Interviewer: What surface of the target does the binder cover?

Designer: It covers an N-terminal strand, a hydrophobic loop and the end of the C-terminal helix of an AlpA family phage regulatory protein from Chromobacterium violaceum. The binder is a nanobody. All structures and outcomes here are a model's predictions, plausible but unverified by measurement.

Interviewer: The target sequence is: MPPHVITLPETGYIRQPLLVGEAKSGKPGILPFSVSTLWRRVRAGTFPAPIKLSDRVTAWKAEDIREWLDSQNRAA

The starting nanobody is: QVKLQESGGGLVQPGGSLRLSCASSVPFIGFLWRGWYRQAPGKQRELVAGIFSNGNAIYADSVKGRFTISRDDAKNTVFLQMNSLTTEDTAVYYCNAMTISLLTLMAYWGQGTQVTVSS

Folding the sequences together gives this model.
């Protein structure tokens, strides 16, 4: 579940646990997505694709996450 | 201060329907997100459904096809229509909303409304 207040970074990278939380730790993410929903939307092109920073590190550009949030915040 | 108030919970037989409502003390029209989470005894709170300002809706896999999220921005209300209920849907349902300003996300929660599905 989302925390009361979170400030997003202006630049840099955002890892999956910040977005959707981590079940093992119980830490909530900022998005109302499960891990499976996140990846389904990435595959469908309805959520920004991540970048591999290394073989074991996948992350999203902070700017892409903000742009996606802005697009959800526009009135339909 | 933003306050969210749920209503519409209660006792219903399996296969039945309920409609939950969540009213906001301030206009929802400027909110990024409004929706519903639920928590059954001994379980973690989980997403049920919700809708972004632009109309994009999200549903948990377990409720797709049975539950429908909707909103009435003129009444500052978000609704959850729950059909084909089963005992697995028994939980406290919480209204949740989020705002965003610049880089800051703020989340708000209601007190919850009990839904009990039992014979």
């Amino acid at each position: 579940m989302p925390p009361h207040v979170i400030t997003l970074p202006e630049t840099g990278y955002i890892r999956q646990p910040l977005l959707v939380g981590e079940a093992k730790s119980g830490k909530p993410g900022i998005l109302p997505f499960s891990v499976s929903t996140l990846w389904r939307r990435v595959r469908a092109g309805t959520f920004p694709a991540p970048i591999k920073l290394s073989d074991r590190v996948t992350a999203w550009k902070a700017e892409d996450i903000r742009e996606w949030l802005d697009s959800q915040n526009r009135a339909a | 201060q933003v306050k969210l108030q749920e209503s519409g919970g209660g006792l219903v037989q399996p296969g039945g329907s309920l409609r939950l409502s969540c009213a906001s003390s301030v206009p929802f029209i400027g909110f990024l997100w409004r929706g519903w989470y639920r928590q059954a005894p001994g379980k973690q709170r989980e997403l049920v459904a919700g809708i972004f300002s632009n109309g994009n809706a999200i549903y948990a896999d377990s409720v797709k096809g049975r539950f429908t999220i909707s909103r009435d921005d003129a009444k500052n209300t978000v609704f959850l229509q729950m059909n084909s209920l089963t005992t697995e849907d028994t939980a406290v349902y919480y209204c949740n909303a989020m705002t965003i300003s610049l880089l800051t996300l703020m989340a708000y929660w209601g007190q919850g409304t009990q839904v009990t599905v039992s014979s």

How do they meet?

Designer: Numbering each chain sequentially, CDR3 pairs its backbone with target His4, Ile6 and Leu8. CDR2 hydrogen bonds around target Gln72 and helps cover target Pro32 and Phe33. Each variant is compared with its parent, the best design so far.

Interviewer: What do I58W, L105F and M106L do?

Designer: In CDR2, Ile58 rests on target Phe33. In CDR3, Leu105 touches target Leu8 and Ile30, and Met106 touches target Val5. Predicted binding is greatly reduced, with no reliable placement of the nanobody. The larger rings may crowd the interface, but no mutation is tested separately.

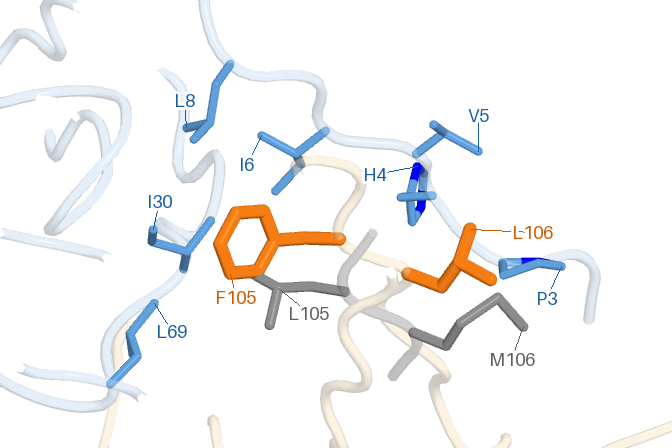
L105F and M106L near target Val5, Leu8 and Ile30, with old side chains gray, new ones orange and target residues blue. These views use one predicted model apiece and draw its polar contacts as dashes; the discussion ignores those that don't recur across predictions.

Interviewer: And F52Y with S53D?

Designer: Binder Phe52 sits against target Pro32, Trp68 and Gln72, while binder Ser53 hydrogen bonds to the backbone of target Gln72 and Asn73. The pair is computed to be highly unfavorable. No clear complex emerges; burying a hydroxyl or a charge could be costly.

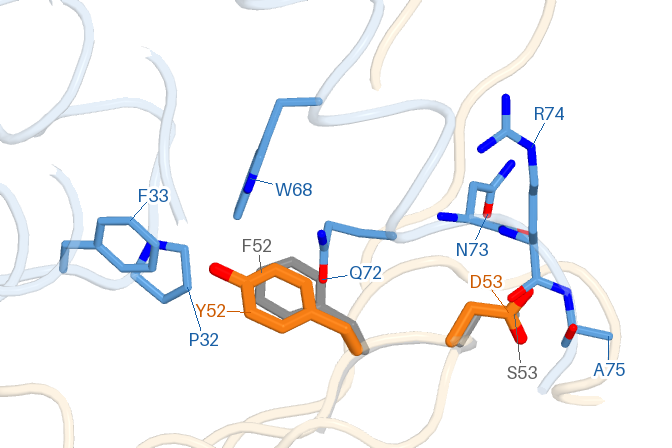
F52Y and S53D laid onto the parent's pose, near target Pro32, Trp68, Gln72 and Asn73.

Interviewer: What about F31W, F52Y and N56I?

Designer: Phe31 in CDR1 grazes target Asn73, and binder Phe52 and Asn56 both meet target Gln72, the latter by a hydrogen bond. This variant is far less likely to bind, by the model, and has no dependable pose. Tyr52 recurs, making it a suspect, though isoleucine also cannot make asparagine's side-chain bond.

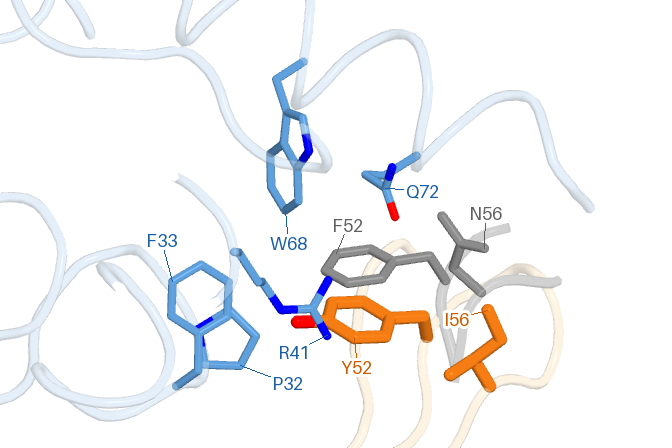
F52Y and N56I beside target Pro32, Arg41, Trp68 and Gln72.

Interviewer: How do S53L and N54S fare?

Designer: Binder Ser53 bonds to target Gln72 and Asn73, and binder Asn54 to target Ser71, Gln72 and Arg74. Predicted binding is sharply reduced. The complex is too uncertain for its contacts to say why.

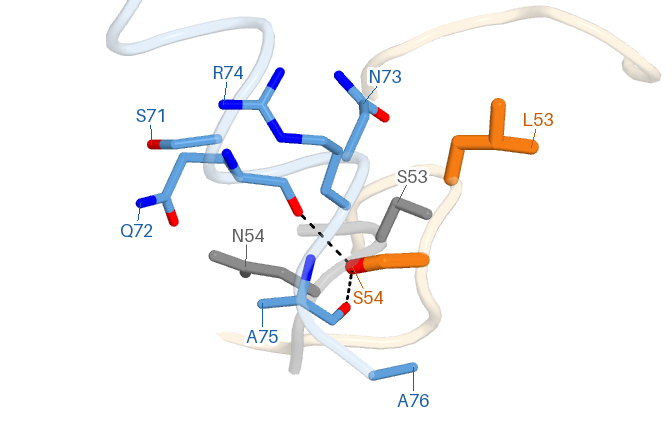
S53L and N54S along target Ser71 through Ala76.

Interviewer: And I100L with A107S?

Designer: In CDR3, Ile100 leans on target Leu69, and Ala107 lies against target His4, pairing with its backbone. Predicted binding is essentially unchanged, so the parent stays. Leucine keeps the Leu69 contact, and serine keeps the backbone bond with less packing, which may be enough.

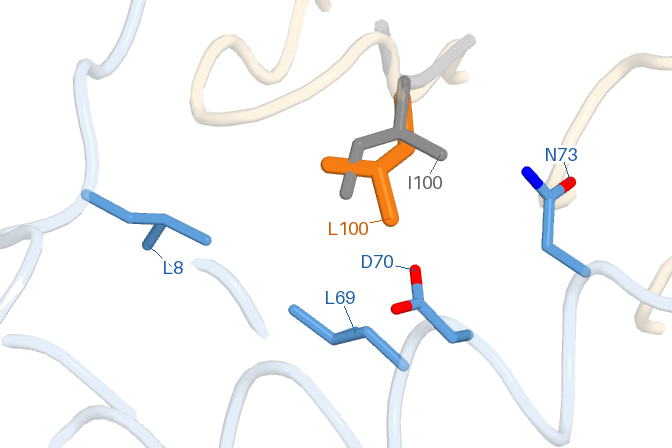
I100L near target Leu8, Leu69 and Asn73.

Interviewer: What if N54S accompanies I100L?

Designer: Binder Asn54 bonds to target Ser71, Gln72 and Arg74, and binder Ile100 touches target Leu69. Predicted binding is improved, and both mutations enter the parent. Ser54 gives up the Ser71 bond but keeps the others, Leu100 still meets Leu69, and binder Leu32 gains a backbone bond to target Asn73. A smaller polar residue may fit the helix end better, though neither mutation earns the credit alone.

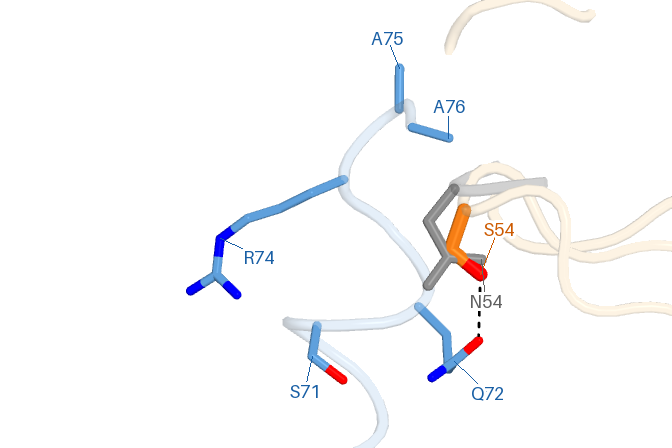
N54S beside target Ser71, Gln72 and Arg74.

Interviewer: What comes of S53L, M98I and L105I?

Designer: Binder Ser53 bonds to target Gln72 and Asn73. In CDR3, Met98 brushes target Ile30 and Pro32, and Leu105 contacts target Leu8 and Ile30. The combination is computed to be strongly unfavorable. Without a trustworthy pose, the cause is unclear.

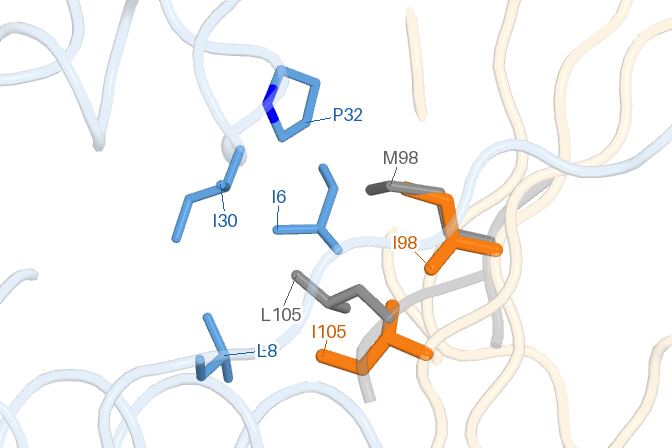
M98I and L105I laid onto the parent's pose, near target Ile6, Leu8, Ile30 and Pro32.

Interviewer: And S53L and L105I with M106Y?

Designer: The first two start from those same contacts, and binder Met106 lies on target Pro3 and Val5. This variant is more likely to bind, by the model, and becomes the parent. Binder Leu53 loses the bond to target Asn73 but lies against it and Arg74. Binder Ile105 keeps its backbone bond to target Ile6 and its contact with Ile30, binder Tyr106 covers target Val5, and binder Thr104 gains a bond to target Thr7. Since the previous variant shares two of these mutations, keeping Met98, adding Tyr106 or both probably makes the difference. Leu53 and Ser54 also now coexist, so their earlier failure appears to depend on context.

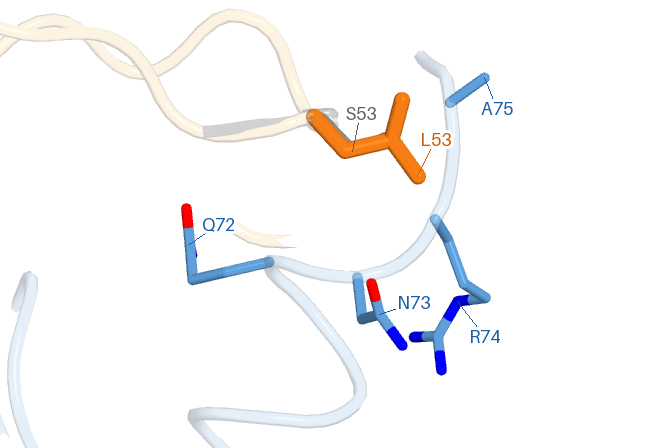
S53L beside target Gln72, Asn73, Arg74 and Ala75.

Interviewer: What happens with W33F and I58N?

Designer: Trp33 in CDR1 covers target Pro32, and binder Ile58 covers target Phe33. Predicted binding is reduced. Both contacts persist, and Asn58 adds a bond to the backbone of target Pro32. Perhaps that cannot repay shrinking two hydrophobic side chains over a nonpolar loop.

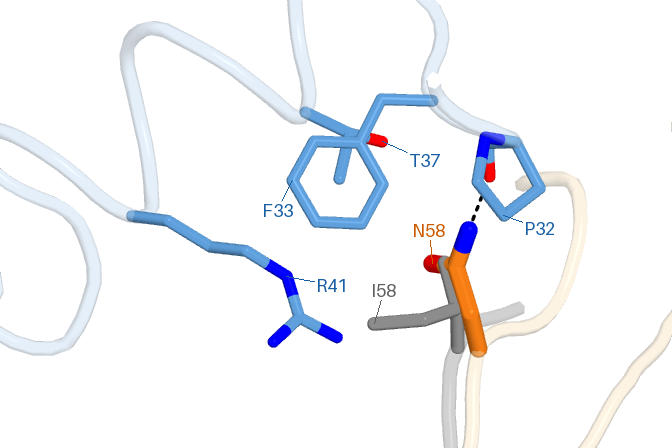
I58N near target Pro32, Phe33, Thr37 and Arg41.

Interviewer: And L32F, L103V and I105V?

Designer: Leu32 in CDR1 touches target Gln72 and Asn73. Binder Leu103 reaches target Glu10 and Arg66, and binder Ile105 meets target Ile30. By the model, binding is much less likely, and no settled pose appears. The valines may be too short or the ring too bulky.

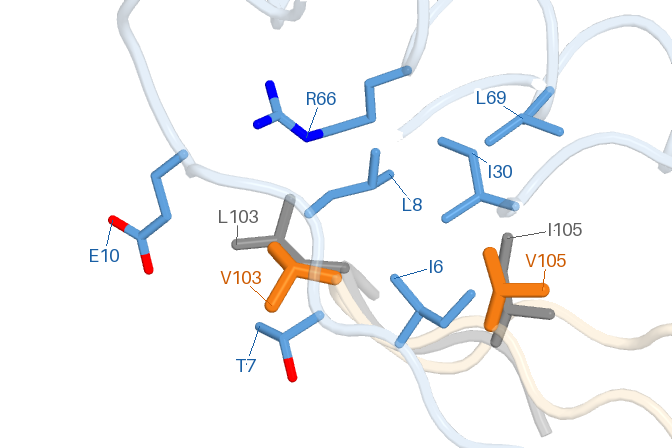
L103V and I105V near target Ile6, Leu8, Glu10, Ile30 and Arg66.

Interviewer: What about M98I with A107S?

Designer: In this parent, Met98 rests on target Pro32, and Ala107 on target His4. Predicted binding is greatly reduced. Ile98 loses Pro32 and only skims target Ile30, while binder Asn56 loses its bond to target Gln72. Ser107 keeps the backbone pairing and is tolerated in an earlier variant, so suspicion falls on M98I. Flexible methionine probably reaches where branched isoleucine cannot.

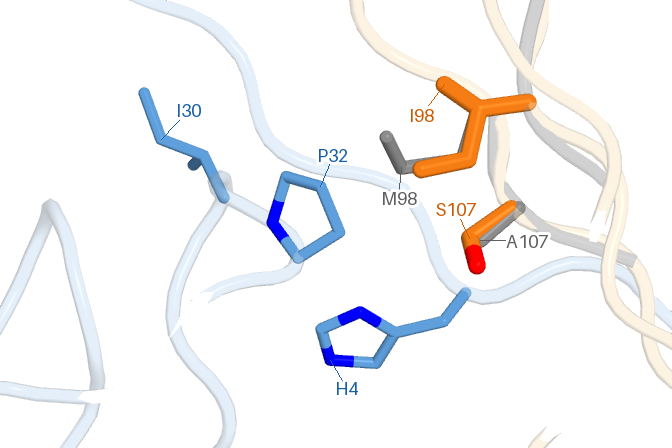
M98I and A107S with target His4, Ile30 and Pro32.

Interviewer: How do G30N, I58N and A107S compare?

Designer: Gly30 in CDR1 only just reaches target Asn73, while binder Ile58 and Ala107 touch target Phe33 and His4 respectively. The variant is about as likely to bind as the parent, by the model, and is not kept. Asn30 makes no lasting contact, and Ser107 retains its backbone bond. Asn58 again bonds to target Pro32, possibly a fair exchange while binder Trp33 remains.

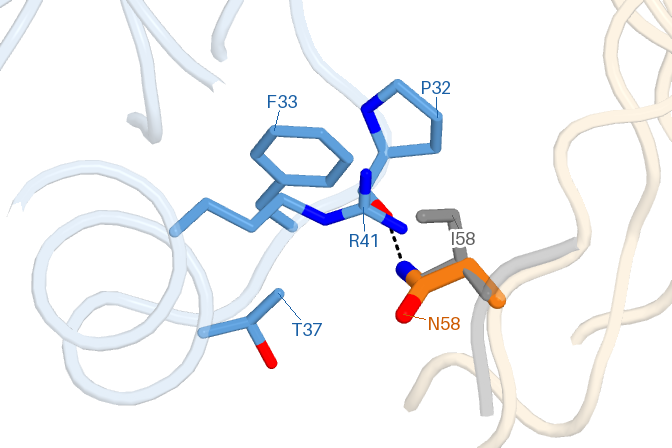
I58N beside target Pro32 and Phe33.

Interviewer: And G30N with W33F?

Designer: Binder Gly30 grazes target Asn73, and binder Trp33 sits on target Pro32. Predicted binding is about unchanged, and the parent stays. Phenylalanine still covers Pro32, which binder Ile58 now touches too. Binder positions 33 and 58 may each tolerate a change more easily than both together.

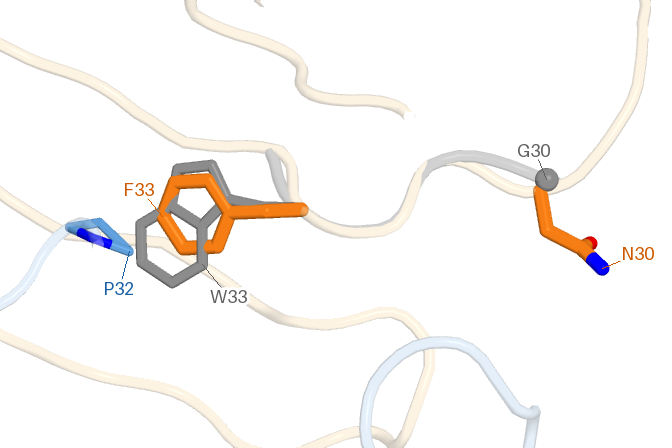
W33F and G30N, shown with target Pro32.

Interviewer: What do S54A and Y108D do?

Designer: Binder Ser54 bonds to target Gln72 and Arg74, and Tyr108 in CDR3 lies on target Pro3. This pair is computed to be very unfavorable, with no convincing pose. Alanine removes a hydrogen-bonding hydroxyl, and aspartate puts a charge where a ring meets proline; either could be responsible.

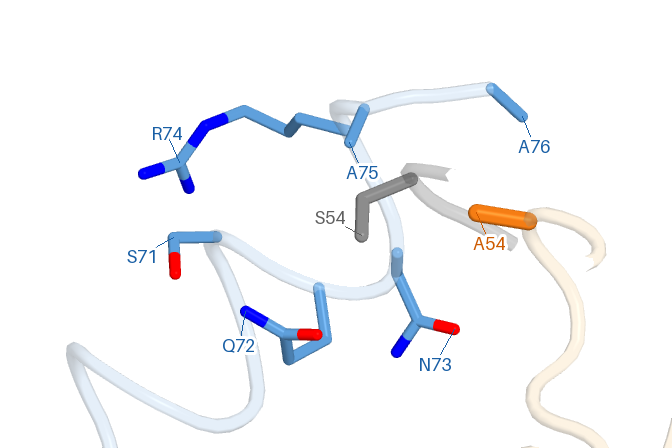
S54A near target Ser71, Gln72 and Arg74.

Interviewer: And F31L with A107S?

Designer: Binder Phe31 has only a glancing contact with target Asn73, and binder Ala107 pairs with target His4. The computed effect is neutral, and neither is carried forward. Leu31 stays peripheral and Ser107 keeps the backbone bond, so little seems to rest on these side chains.

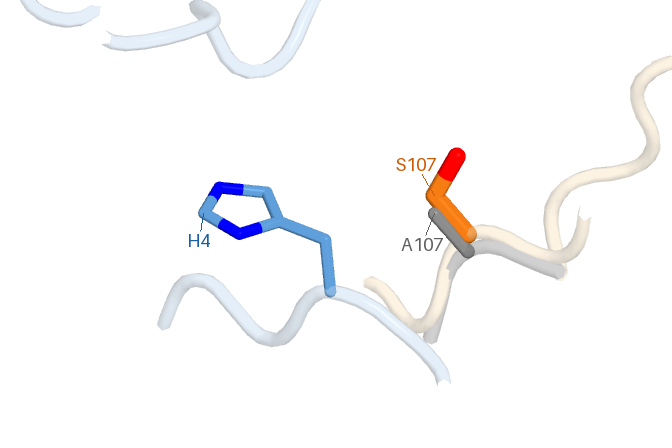
A107S beside target His4.

Interviewer: What about Y106I and Y108I?

Designer: These binder tyrosines cover target Val5 and Pro3 respectively. Predicted binding is severely reduced, and the nanobody has no reliable position. Hydrophobicity alone seems insufficient, and at least one site may need a longer or flatter side chain.

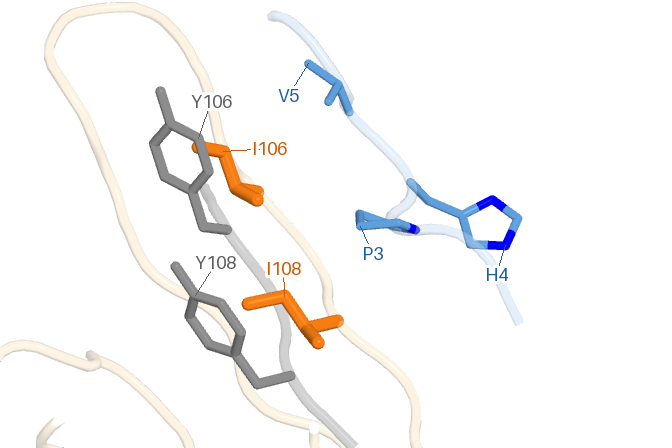
Y106I and Y108I along target Pro3, His4 and Val5.

Interviewer: How do I105V and A107H fare?

Designer: Binder Ile105 touches target Ile30, and binder Ala107 target His4. Predicted binding is roughly unchanged, so the parent remains. Both backbone bonds to the strand survive. Valine loses Ile30, while histidine reaches target Pro28 and bonds to the backbone of target Gly29, so loss and gain may cancel.

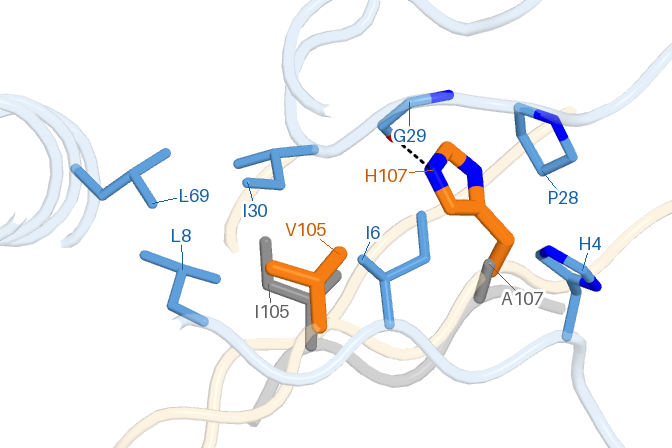
I105V and A107H near target His4, Ile6, Pro28, Gly29 and Ile30.

Interviewer: And S54Y, L103I and Y108L?

Designer: Binder Ser54 bonds to target Gln72 and Arg74, binder Leu103 pairs with target Leu8 and touches Glu10 and Arg66, and binder Tyr108 covers target Pro3. The model makes this variant far less likely to bind, with no clear pose. Crowding at the helix end, altered branching or the lost ring could each contribute.

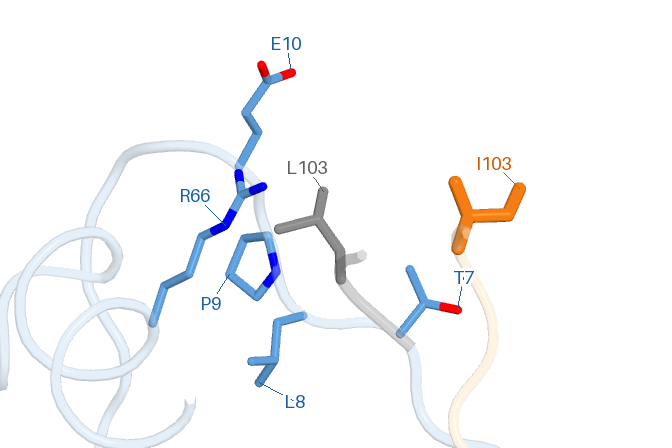
L103I laid onto the parent's pose, near target Leu8, Glu10 and Arg66.

Interviewer: Which design is best overall?

Designer: The one carrying S53L, N54S, I100L, L105I and M106Y. Its predicted binding is improved over the start, and its modelled interface is moderately confident.

Its sequence is: QVKLQESGGGLVQPGGSLRLSCASSVPFIGFLWRGWYRQAPGKQRELVAGIFLSGNAIYADSVKGRFTISRDDAKNTVFLQMNSLTTEDTAVYYCNAMTLSLLTIYAYWGQGTQVTVSS

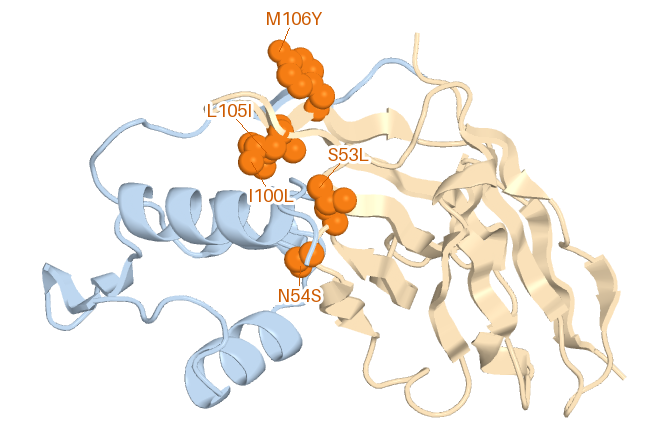
The whole final complex, with the target pale blue, the binder pale orange and side chains that differ from the start as orange spheres.

Interviewer: So what does this target want from a binder?

Designer: Along the strand, the predictions favor backbone pairing from binder positions 103, 105 and 107 to target Leu8, Ile6 and His4. The favored design has leucine at 103, isoleucine at 105 and tyrosines at 106 and 108, while 107 accepts alanine, serine or histidine.

Over target Pro32 and Phe33, they favor hydrophobic cover from binder Phe52, Met98, Ile58 and an aromatic residue at 33. At the helix end, they favor a small polar residue at binder 54 and Asn56, both bonding to target Gln72, with binder leucines at 32, 53 and 100 around target Asn73. Binder positions 30 and 31 appear to matter little.

The predictions argue against tyrosine at binder 52, isoleucine at 98, shrinking 33 and 58 together, and replacing Leu103 or Tyr108. All of these lessons come from combined mutations, so each is best treated as a preference that can shift with the rest of the sequence.